# Substitutions in a minibinder against a tRNA-specific adenosine deaminase

The starting design was a 90-residue helical minibinder placed against the tRNA-specific adenosine deaminase from Deferribacterales. All structures and binding changes described here are computational predictions, not experimental observations.

Target sequence: MNNHLKYMQLAFLEAQKALKIMEVPVGAVIVKDDIVIGAGYNKKENNRNPLSHAEIEAIYEACRNTDNWRLNGTCMYVTAEPCIMCAGAILHARIDKVYFGVFESKFGGVSSITNIFDINKLNHKVEYFSGLMSEEISQMMKEFFIKLRNSKI

Starting binder sequence: QLSKREKLLLIQLQYLIRVLQEMPDQAPIVLALYIDQAEYIDLSDEGLERFVEGLRRIGEKYAGQDPEAAAKDIIADFEALMEAARARAQ

Folding the sequences together gives this model.
């Protein structure tokens, strides 16, 4: 059984929470030893805080739940490619692997506008994988931008 | 005293309860995670066997039911499992 799909499905549910409050629908979960230890969804507009990205919220919760700032041996599942800020946070938290669904062409810091995880001089390496649930996630992103355009009128 | 893995499983169970409370129509994915997870968890860890068996029984109990209609009952069963695990830790 592919547990990666199940954990991305949970990240997708987190993204749906963001969609319900008219935020860009990004959701994330962090998994240690096949156990979800943190989750988050995009709340940037709702919290009036540029740091309130799904990945940052999930890292905060995971660190609180494990009483540790280090998240060695964990995987993050996030619906969209992390931006530069979140890629940096993932590195600092010592997360080992990141699975993401869709690329983020304007702000993606993993393989779109730059390759933060590939910098050789860093003291931590993050493996990354793309495409998990990409069709479903892409459809949800399209739904959000359609709703956003319609709400402006 | 709870093992390290039991502590993590309680964290996950609290998370799944939150999912059901906020999105009861998502009960199918919550149950599917627990059914699949119980099938693949190594039961060699001390204290883990009863917790994983409880997860499997909850998954079986609601198989074939309307999961959204059962969401409150699923939450109550998850809460009972958490309480039983905490009582063993004393």
């Amino acid at each position: 059984m592919n547990n990666h799909l199940k954990y991305m499905q949970l990240a997708f549910l987190e993204a749906q929470k963001a969609l319900k409050i008219m935020e860009v629908p990004v959701g994330a979960v962090i998994v240690k030893d096949d156990i979800v230890i943190g989750a988050g969804y995009n709340k940037k507009e709702n919290n009036r805080n540029p740091l309130s990205h799904a990945e940052i919220e999930a890292i905060y919760e995971a660190c609180r739940n494990t009483d540790n700032w280090r998240l060695n041996g964990t995987c993050m599942y996030v619906t969209a490619e992390p931006c530069i800020m979140c890629a940096g946070a993932i590195l600092h938290a010592r997360i080992d692997k990141v699975y993401f669904g869709v690329f983020e062409s304007k702000f993606g810091g993993v393989s779109s506008i730059t390759n933060i995880f590939d910098i050789n001089k860093l003291n931590h390496k993050v493996e990354y994988f793309s495409g998990l649930m990409s069709e479903e996630i892409s459809q949800m992103m399209k739904e959000f931008f359609i709703k956003l355009r319609n709400s402006k009128i | 005293q709870l093992s390290k893995r039991e502590k993590l499983l309680l964290i996950q169970l609290q998370y799944l309860i939150r999912v059901l409370q906020e999105m009861p129509d998502q009960a199918p994915i919550v149950l599917a995670l627990y059914i699949d997870q119980a099938e693949y968890i190594d039961l060699s860890d001390e204290g883990l066997e009863r917790f994983v068996e409880g997860l499997r029984r909850i998954g079986e109990k609601y198989a074939g039911q309307d999961p959204e209609a059962a969401a409150k009952d699923i939450i109550a069963d998850f809460e009972a499992l958490m309480e039983a695990a905490r009582a063993r830790a004393q």

The binder's helix 1 lay along a target strand containing Ile35, Val36, Ile37 and Ala39, and reached target Glu14, Lys17, Glu61 and Asn65. The following loop and helix 2 rested against the target's N-terminal helix, from Lys6 to Lys17. The start of helix 3 touched target Met1 and Asp34.

Each variant was built on and compared with the template, the best design up to that point. Residues below belong to the binder unless labelled as the target's.

## p.Ile29Leu and p.Ile41Val

Predicted affinity increased with p.Ile29Leu in helix 2 and p.Ile41Val in helix 3. Ile29 had rested against target Gln9 and Leu13, whereas leucine met target Gln9 and Leu10. Met23 gained contact with target Leu13, and Leu33 with target Tyr7. Position 41 made no lasting contact in either form. Moving the side-chain branch at position 29 may have improved the hydrophobic fit, but neither substitution was tested alone. Both entered the template.

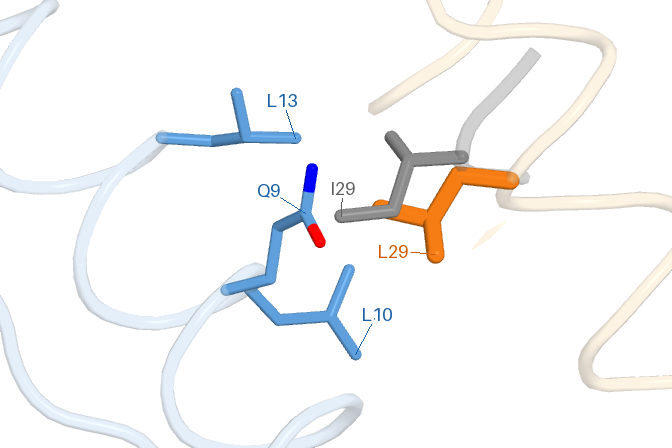
p.Ile29Leu beside target Gln9, Leu10 and Leu13, with the old side chain gray, the new one orange and target residues blue. Only one of the repeated predictions is pictured each time, with dashes for its possible hydrogen bonds; only those that persist from model to model count as bonds in the text.

## p.Tyr15Arg and p.Met23Asp

Combining p.Tyr15Arg in helix 1 with p.Met23Asp in the following loop greatly reduced predicted binding. Tyr15 had contacted target Leu10, Val36 and Ala39 and hydrogen-bonded to target Glu14, while Met23 had covered target Leu13. The variant could not be placed reliably. Charges may have been costly at these largely nonpolar spots. The template was retained.

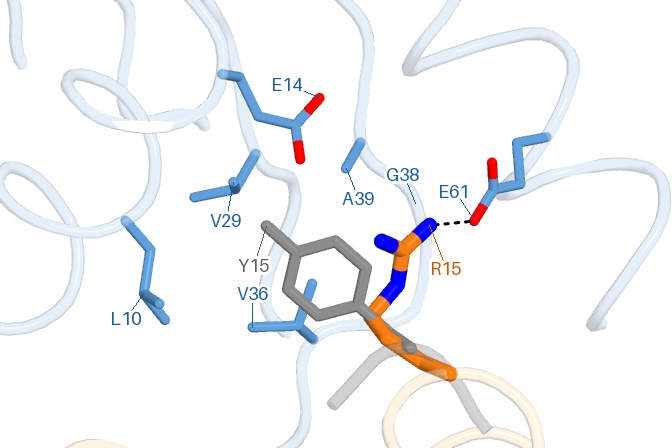
p.Tyr15Arg with target Leu10, Glu14, Val36, Ala39 and Glu61.

## p.Gln26Leu and p.Asp36Asn

The loop substitutions p.Gln26Leu and p.Asp36Asn were together predicted to be strongly deleterious. Gln26 had leaned on target Leu13, and Asp36 had formed a salt bridge with target Lys6. No trustworthy binding arrangement emerged, so the loss of the charge could not be separated from a disturbance of either loop. Neither substitution was kept.

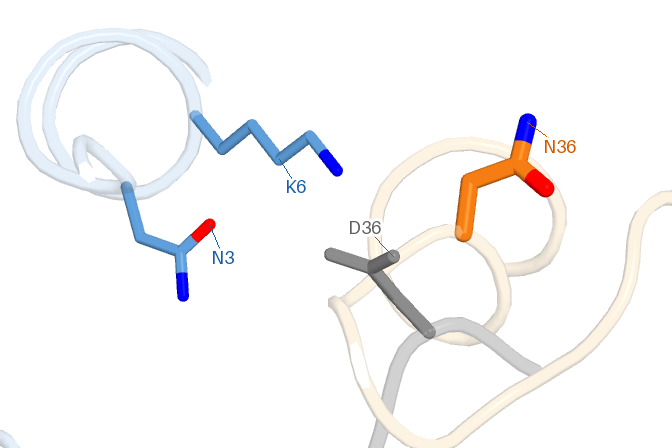
p.Asp36Asn near target Asn3 and Lys6.

## p.Tyr34Phe

On its own, p.Tyr34Phe in helix 2 was predicted to be beneficial. Neither ring touched the target consistently, so contacts did not explain the gain. Removing the hydroxyl may have suited the binder's internal packing. Phe34 joined the template.

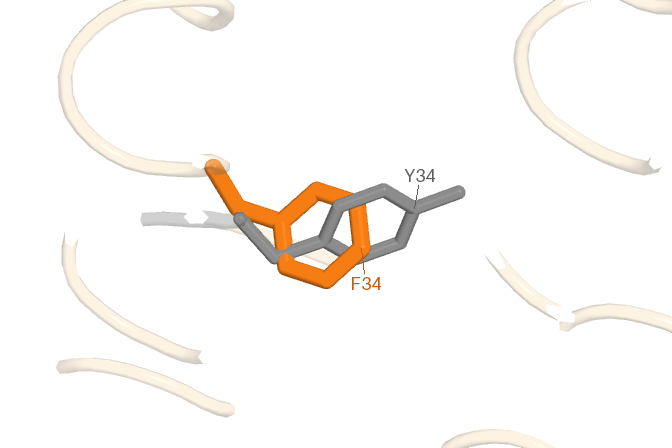
p.Tyr34Phe, with no target residue close enough to be drawn.

## p.Ala32Leu and p.Leu33Arg

Predicted affinity decreased sharply with p.Ala32Leu and p.Leu33Arg in helix 2. The backbone hydrogen bond from position 32 to target Lys6 disappeared, and position 33 exchanged target Lys6 and Tyr7 for target Gln9. The binder shifted: Glu22 and Met23 gained packing around target Lys17, while Arg5 and Leu9 left target Ile35. The larger side chains may have kept helix 2 from seating properly, and the pair was dropped.

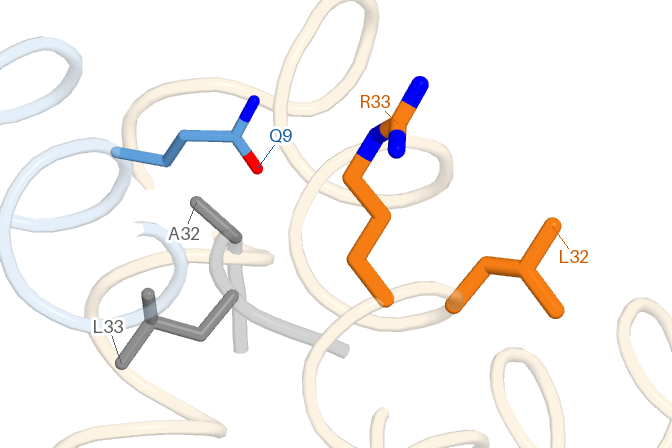
p.Leu33Arg and p.Ala32Leu near target Gln9, with the old binder laid onto the new pose.

## p.Val19Asn and p.Tyr40Leu

With p.Val19Asn in helix 1 and p.Tyr40Leu in helix 3, predicted binding was improved. Val19 had only grazed target Leu13. Asparagine settled against it and hydrogen-bonded to target Lys17, an apparently good match for a spot where nonpolar and charged surfaces meet. Position 40 had no persistent contact before or after, although its contribution could not be excluded.

The binder again shifted, bringing Glu22 and Met23 against target Lys17 and releasing Arg5 and Leu9 from target Ile35. Similar changes had accompanied the previous variant's loss, so they alone did not account for the outcome. Both substitutions were carried forward.

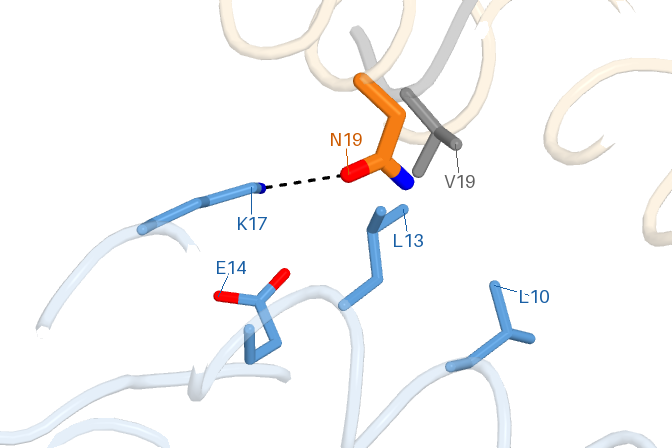
p.Val19Asn among target Leu10, Leu13, Glu14 and Lys17.

## p.Tyr15Leu and p.Leu33Phe

Pairing p.Tyr15Leu with p.Leu33Phe caused a large decrease in predicted affinity. Leu15 touched target Val36 and Ile37 but lost tyrosine's contacts with target Glu14 and Ala39. Phe33 still met target Lys6 and Leu10, but lost target Gln9 and the backbone hydrogen bond to target Lys6. Either change could have been responsible, and the template stood.

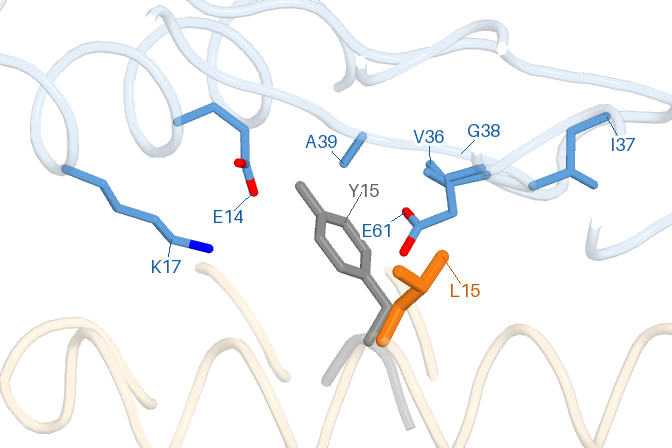
p.Tyr15Leu with target Glu14, Val36, Ile37 and Ala39.

## p.Met23Gln

The single substitution p.Met23Gln was predicted to be highly deleterious. Methionine had lain across target Leu13, Lys17 and Lys20. Glutamine kept the first two and hydrogen-bonded to the backbone of target Leu13, but lost target Lys20. Asn19 also left target Leu13, and Gln26 lost its hydrogen bond to target Gln16. Lysine side chains have long hydrocarbon stems, so this patch probably suited a flexible nonpolar residue better than an amide. Methionine stayed.

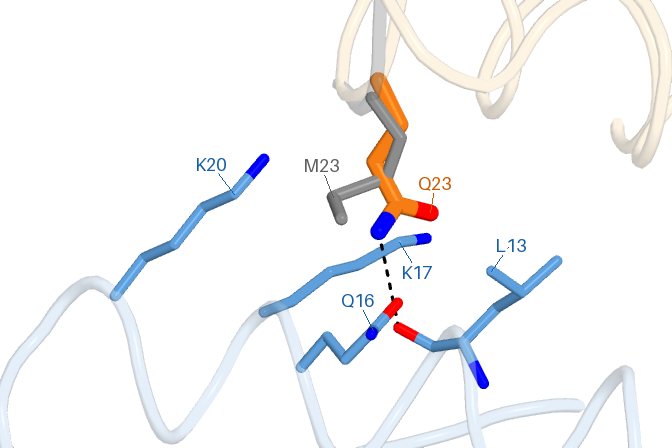
p.Met23Gln beside target Leu13, Gln16, Lys17 and Lys20.

## p.Gln12His and p.Tyr15Ile

Predicted binding was reduced by p.Gln12His with p.Tyr15Ile, both in helix 1. Histidine rested on target Ile35, which glutamine had only brushed. Ile15 contacted target Val36 and Ile37 but, like leucine, offered no hydrogen bond to target Glu14. The added packing seemingly did not make up for the tyrosine, and the variant was set aside.

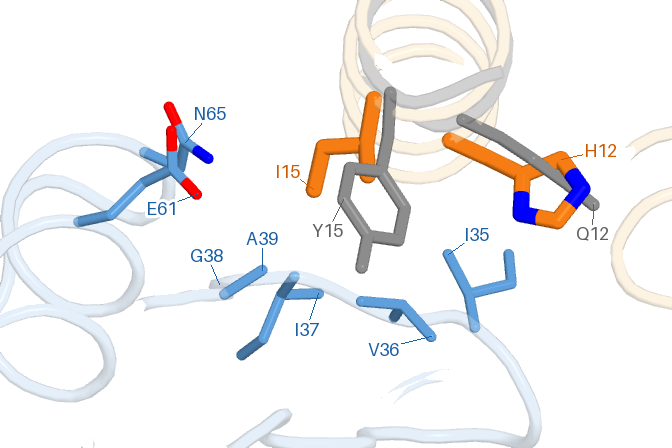
p.Tyr15Ile and p.Gln12His along target Ile35, Val36, Ile37 and Ala39.

## p.Gln12His and p.Met23Gln

Together, p.Gln12His and p.Met23Gln decreased predicted affinity. His12 again met target Ile35, although Leu8 lost its contact there. Gln23 hydrogen-bonded to target Gln16 and the backbone of target Leu13, but lacked methionine's packing against target Leu13 and Lys20. The loss was smaller than with p.Met23Gln alone, hinting at some compensation by histidine. The template did not change.

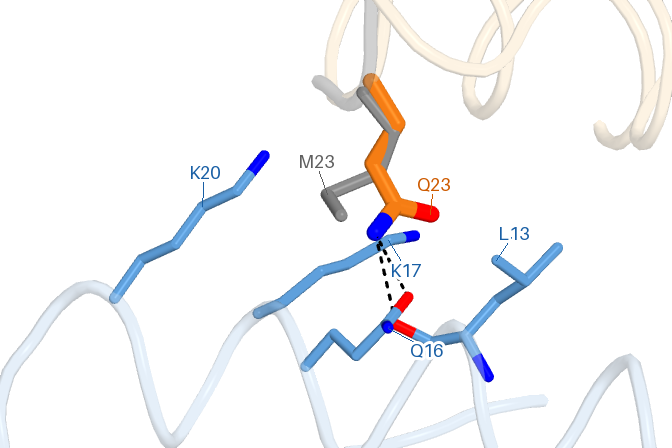
p.Met23Gln in the His12 variant, with target Leu13, Gln16, Lys17 and Lys20.

## p.Tyr15Ile

Alone, p.Tyr15Ile greatly reduced predicted binding. Isoleucine touched target Val36, Ile37, Gly38 and Glu61, but gave up target Glu14 and Ala39. Hydrogen bonds from Gln26 to target Gln16 and from the Leu33 backbone to target Lys6 also vanished. This variant isolated the value of Tyr15, probably because tyrosine combined a broad ring with a hydroxyl for the target's carboxylate. Tyrosine was retained.

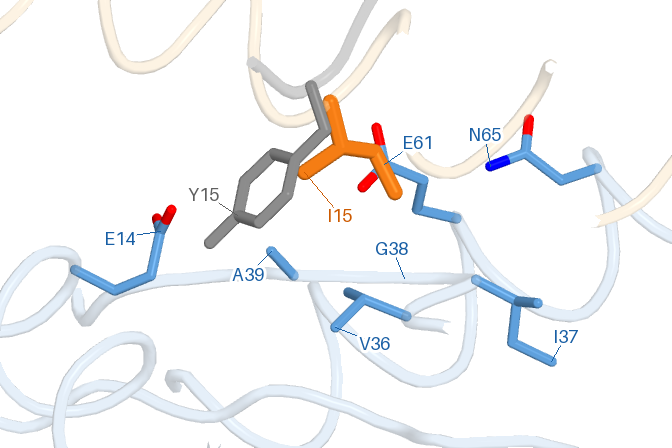
p.Tyr15Ile among target Glu14, Val36, Ile37, Gly38, Ala39 and Glu61.

## p.Gln37Ala

In helix 3, p.Gln37Ala was predicted to be essentially neutral. Neither side chain maintained contact with the target, which probably explained the tolerance. Leu33 gained contact with target Met1 and lost its backbone hydrogen bond to target Lys6. The substitution was not adopted.

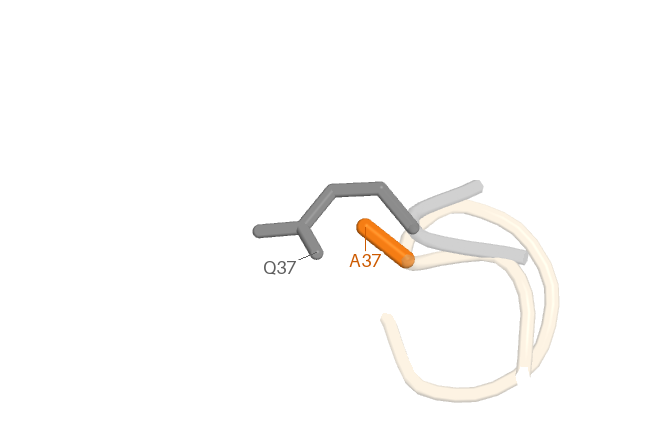
p.Gln37Ala, with no target residue near enough to be shown.

## p.Met23Gln and p.Asp36Glu

A steep decrease in predicted affinity followed p.Met23Gln with p.Asp36Glu. The longer Glu36 formed a salt bridge with target Lys6, which aspartate no longer contacted steadily in this template. However, Gln23 lost methionine's packing against target Leu13 and Lys20, and Tyr15 parted from target Glu14. A new charge pair apparently could not offset these losses, and neither substitution was kept.

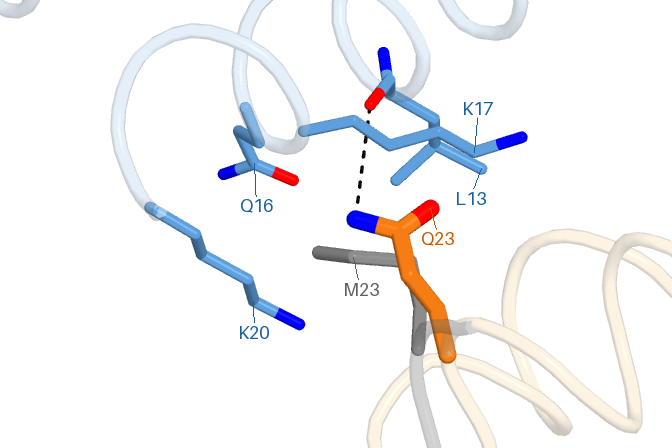
p.Met23Gln in the Glu36 variant, with target Leu13, Gln16, Lys17 and Lys20.

## p.Ile11Val and p.Met23Gln

The combination of p.Ile11Val in helix 1 and p.Met23Gln was predicted to be strongly deleterious. Valine kept isoleucine's contact with target Asn65 and added target Ile37. Gln23 again packed only against target Lys17, and Tyr15 lost target Glu14. Since p.Met23Gln alone had given a large loss, little could be concluded about valine. The template remained.

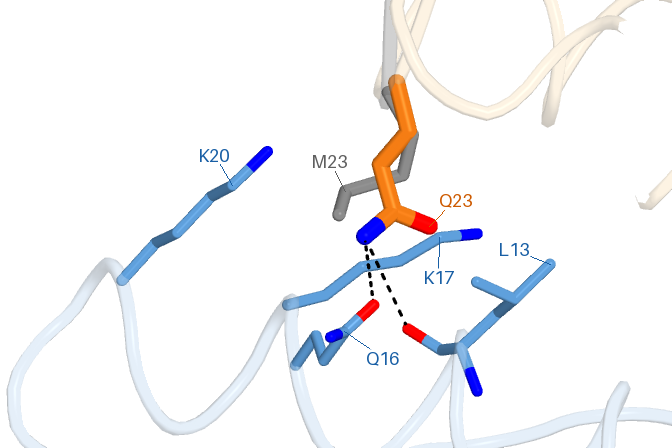
p.Met23Gln in the Val11 variant, with target Leu13, Gln16, Lys17 and Lys20.

## p.Met23Gln and p.Gln37Ala

Predicted binding was reduced with p.Met23Gln and p.Gln37Ala. Gln23 hydrogen-bonded to target Lys20 and the backbone of target Leu13, but neither it nor Asn19 still packed against that leucine. Position 37 stayed out of contact, leaving it unclear why the loss was milder than with p.Met23Gln alone. This pair was also discarded.

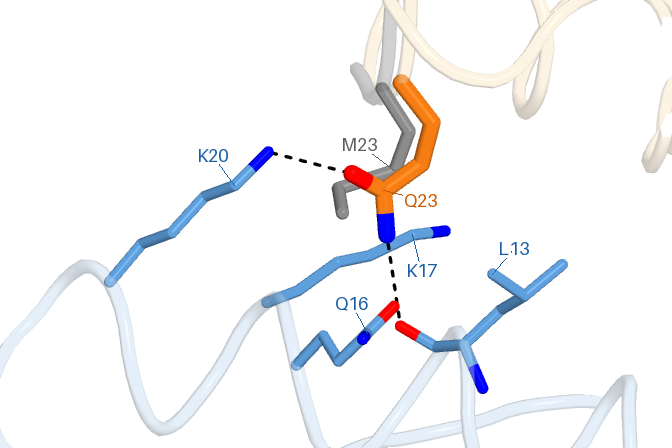
p.Met23Gln in the Ala37 variant, with target Leu13, Gln16, Lys17 and Lys20.

## p.Arg18Met and p.Glu22Met

Introducing p.Arg18Met and p.Glu22Met in helix 1 decreased predicted affinity severely. Arg18 had formed a salt bridge with target Glu61, despite lying near the like-charged target Lys17, and Glu22 had paired with that lysine. No dependable complex was obtained with the methionines. Charge complementarity probably helped to position this helix, although the two roles were not separated. Both charged residues stayed.

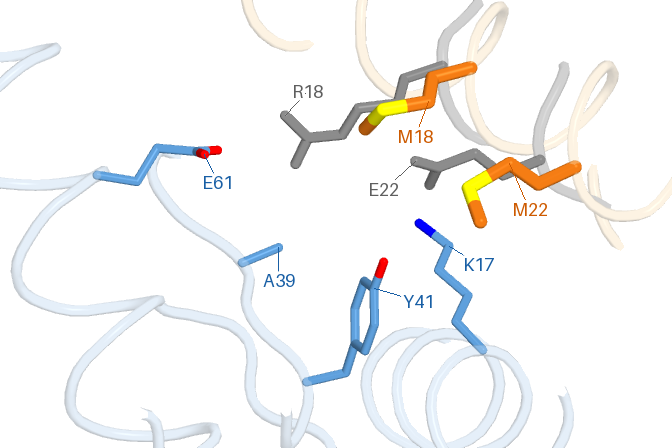
p.Glu22Met and p.Arg18Met near target Lys17, Ala39, Tyr41 and Glu61.

## p.Leu8Asn and p.Leu33Arg

Together, p.Leu8Asn in helix 1 and p.Leu33Arg were predicted to be deleterious. Asn8 still touched target Ile35, but with a polar group in place of a hydrocarbon. Arg33 hydrogen-bonded to target Asn3 and Tyr7 and formed a salt bridge with target Asp34. It lost leucine's contacts with target Gln9 and Leu10, and Phe34 also left target Leu10. The new polar bonds may not have repaid the lost hydrophobic packing, and the template was kept.

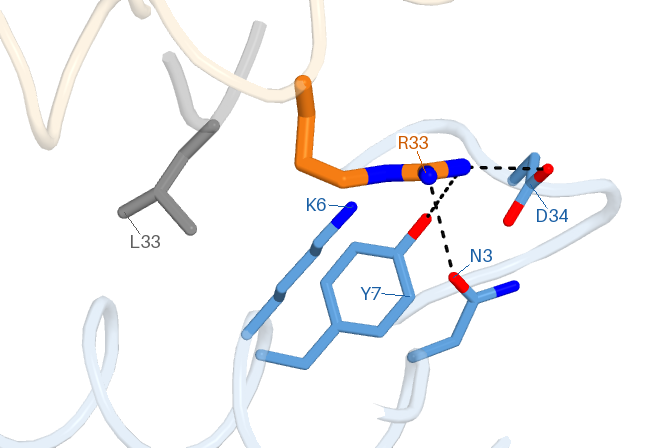
p.Leu33Arg with target Asn3, Lys6, Tyr7 and Asp34, with the old binder laid onto the new pose.

## The best design and the target's preferences

The best design carried p.Val19Asn, p.Ile29Leu, p.Tyr34Phe, p.Tyr40Leu and p.Ile41Val. Its interface was modelled with confidence, and its predicted binding was greatly improved over the start.

Final binder sequence: QLSKREKLLLIQLQYLIRNLQEMPDQAPLVLALFIDQAELVDLSDEGLERFVEGLRRIGEKYAGQDPEAAAKDIIADFEALMEAARARAQ

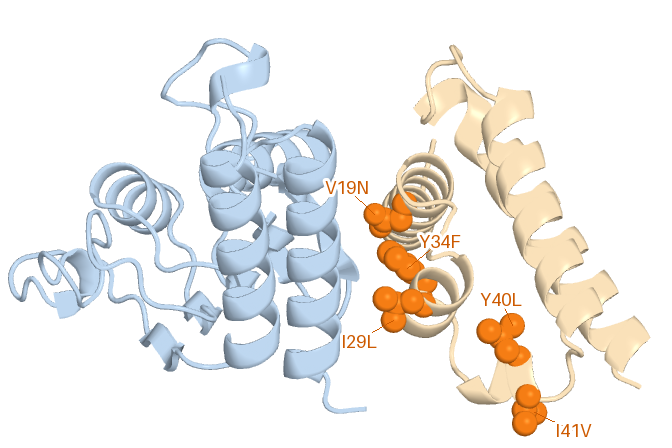
The final complex, with the target pale blue, the binder pale orange and side chains that differ from the start as orange spheres.

The predictions most clearly favored tyrosine at position 15, spanning target Glu14, Val36 and Ala39, and nonpolar methionine at position 23, covering target Leu13, Lys17 and Lys20. Phenylalanine was preferred to tyrosine at position 34, which touched target Leu10 in the final model.

Evidence from paired substitutions favored a small amide at position 19 for target Leu13 and Lys17, and leucine at position 33 for target Lys6, Gln9 and Leu10. It also supported a positive residue at position 18 for target Glu61 and a negative one at position 22 for target Lys17. Leu8, Ile11 and Gln26 completed the interface, although their individual requirements were not established.

The predictions argued against aliphatic replacements for Tyr15, polar replacements for Met23 and, less certainly, larger residues at position 33 or removal of the charges at positions 18 and 22. Across these variants, they favored preserving nonpolar packing over trading it for new hydrogen bonds or salt bridges.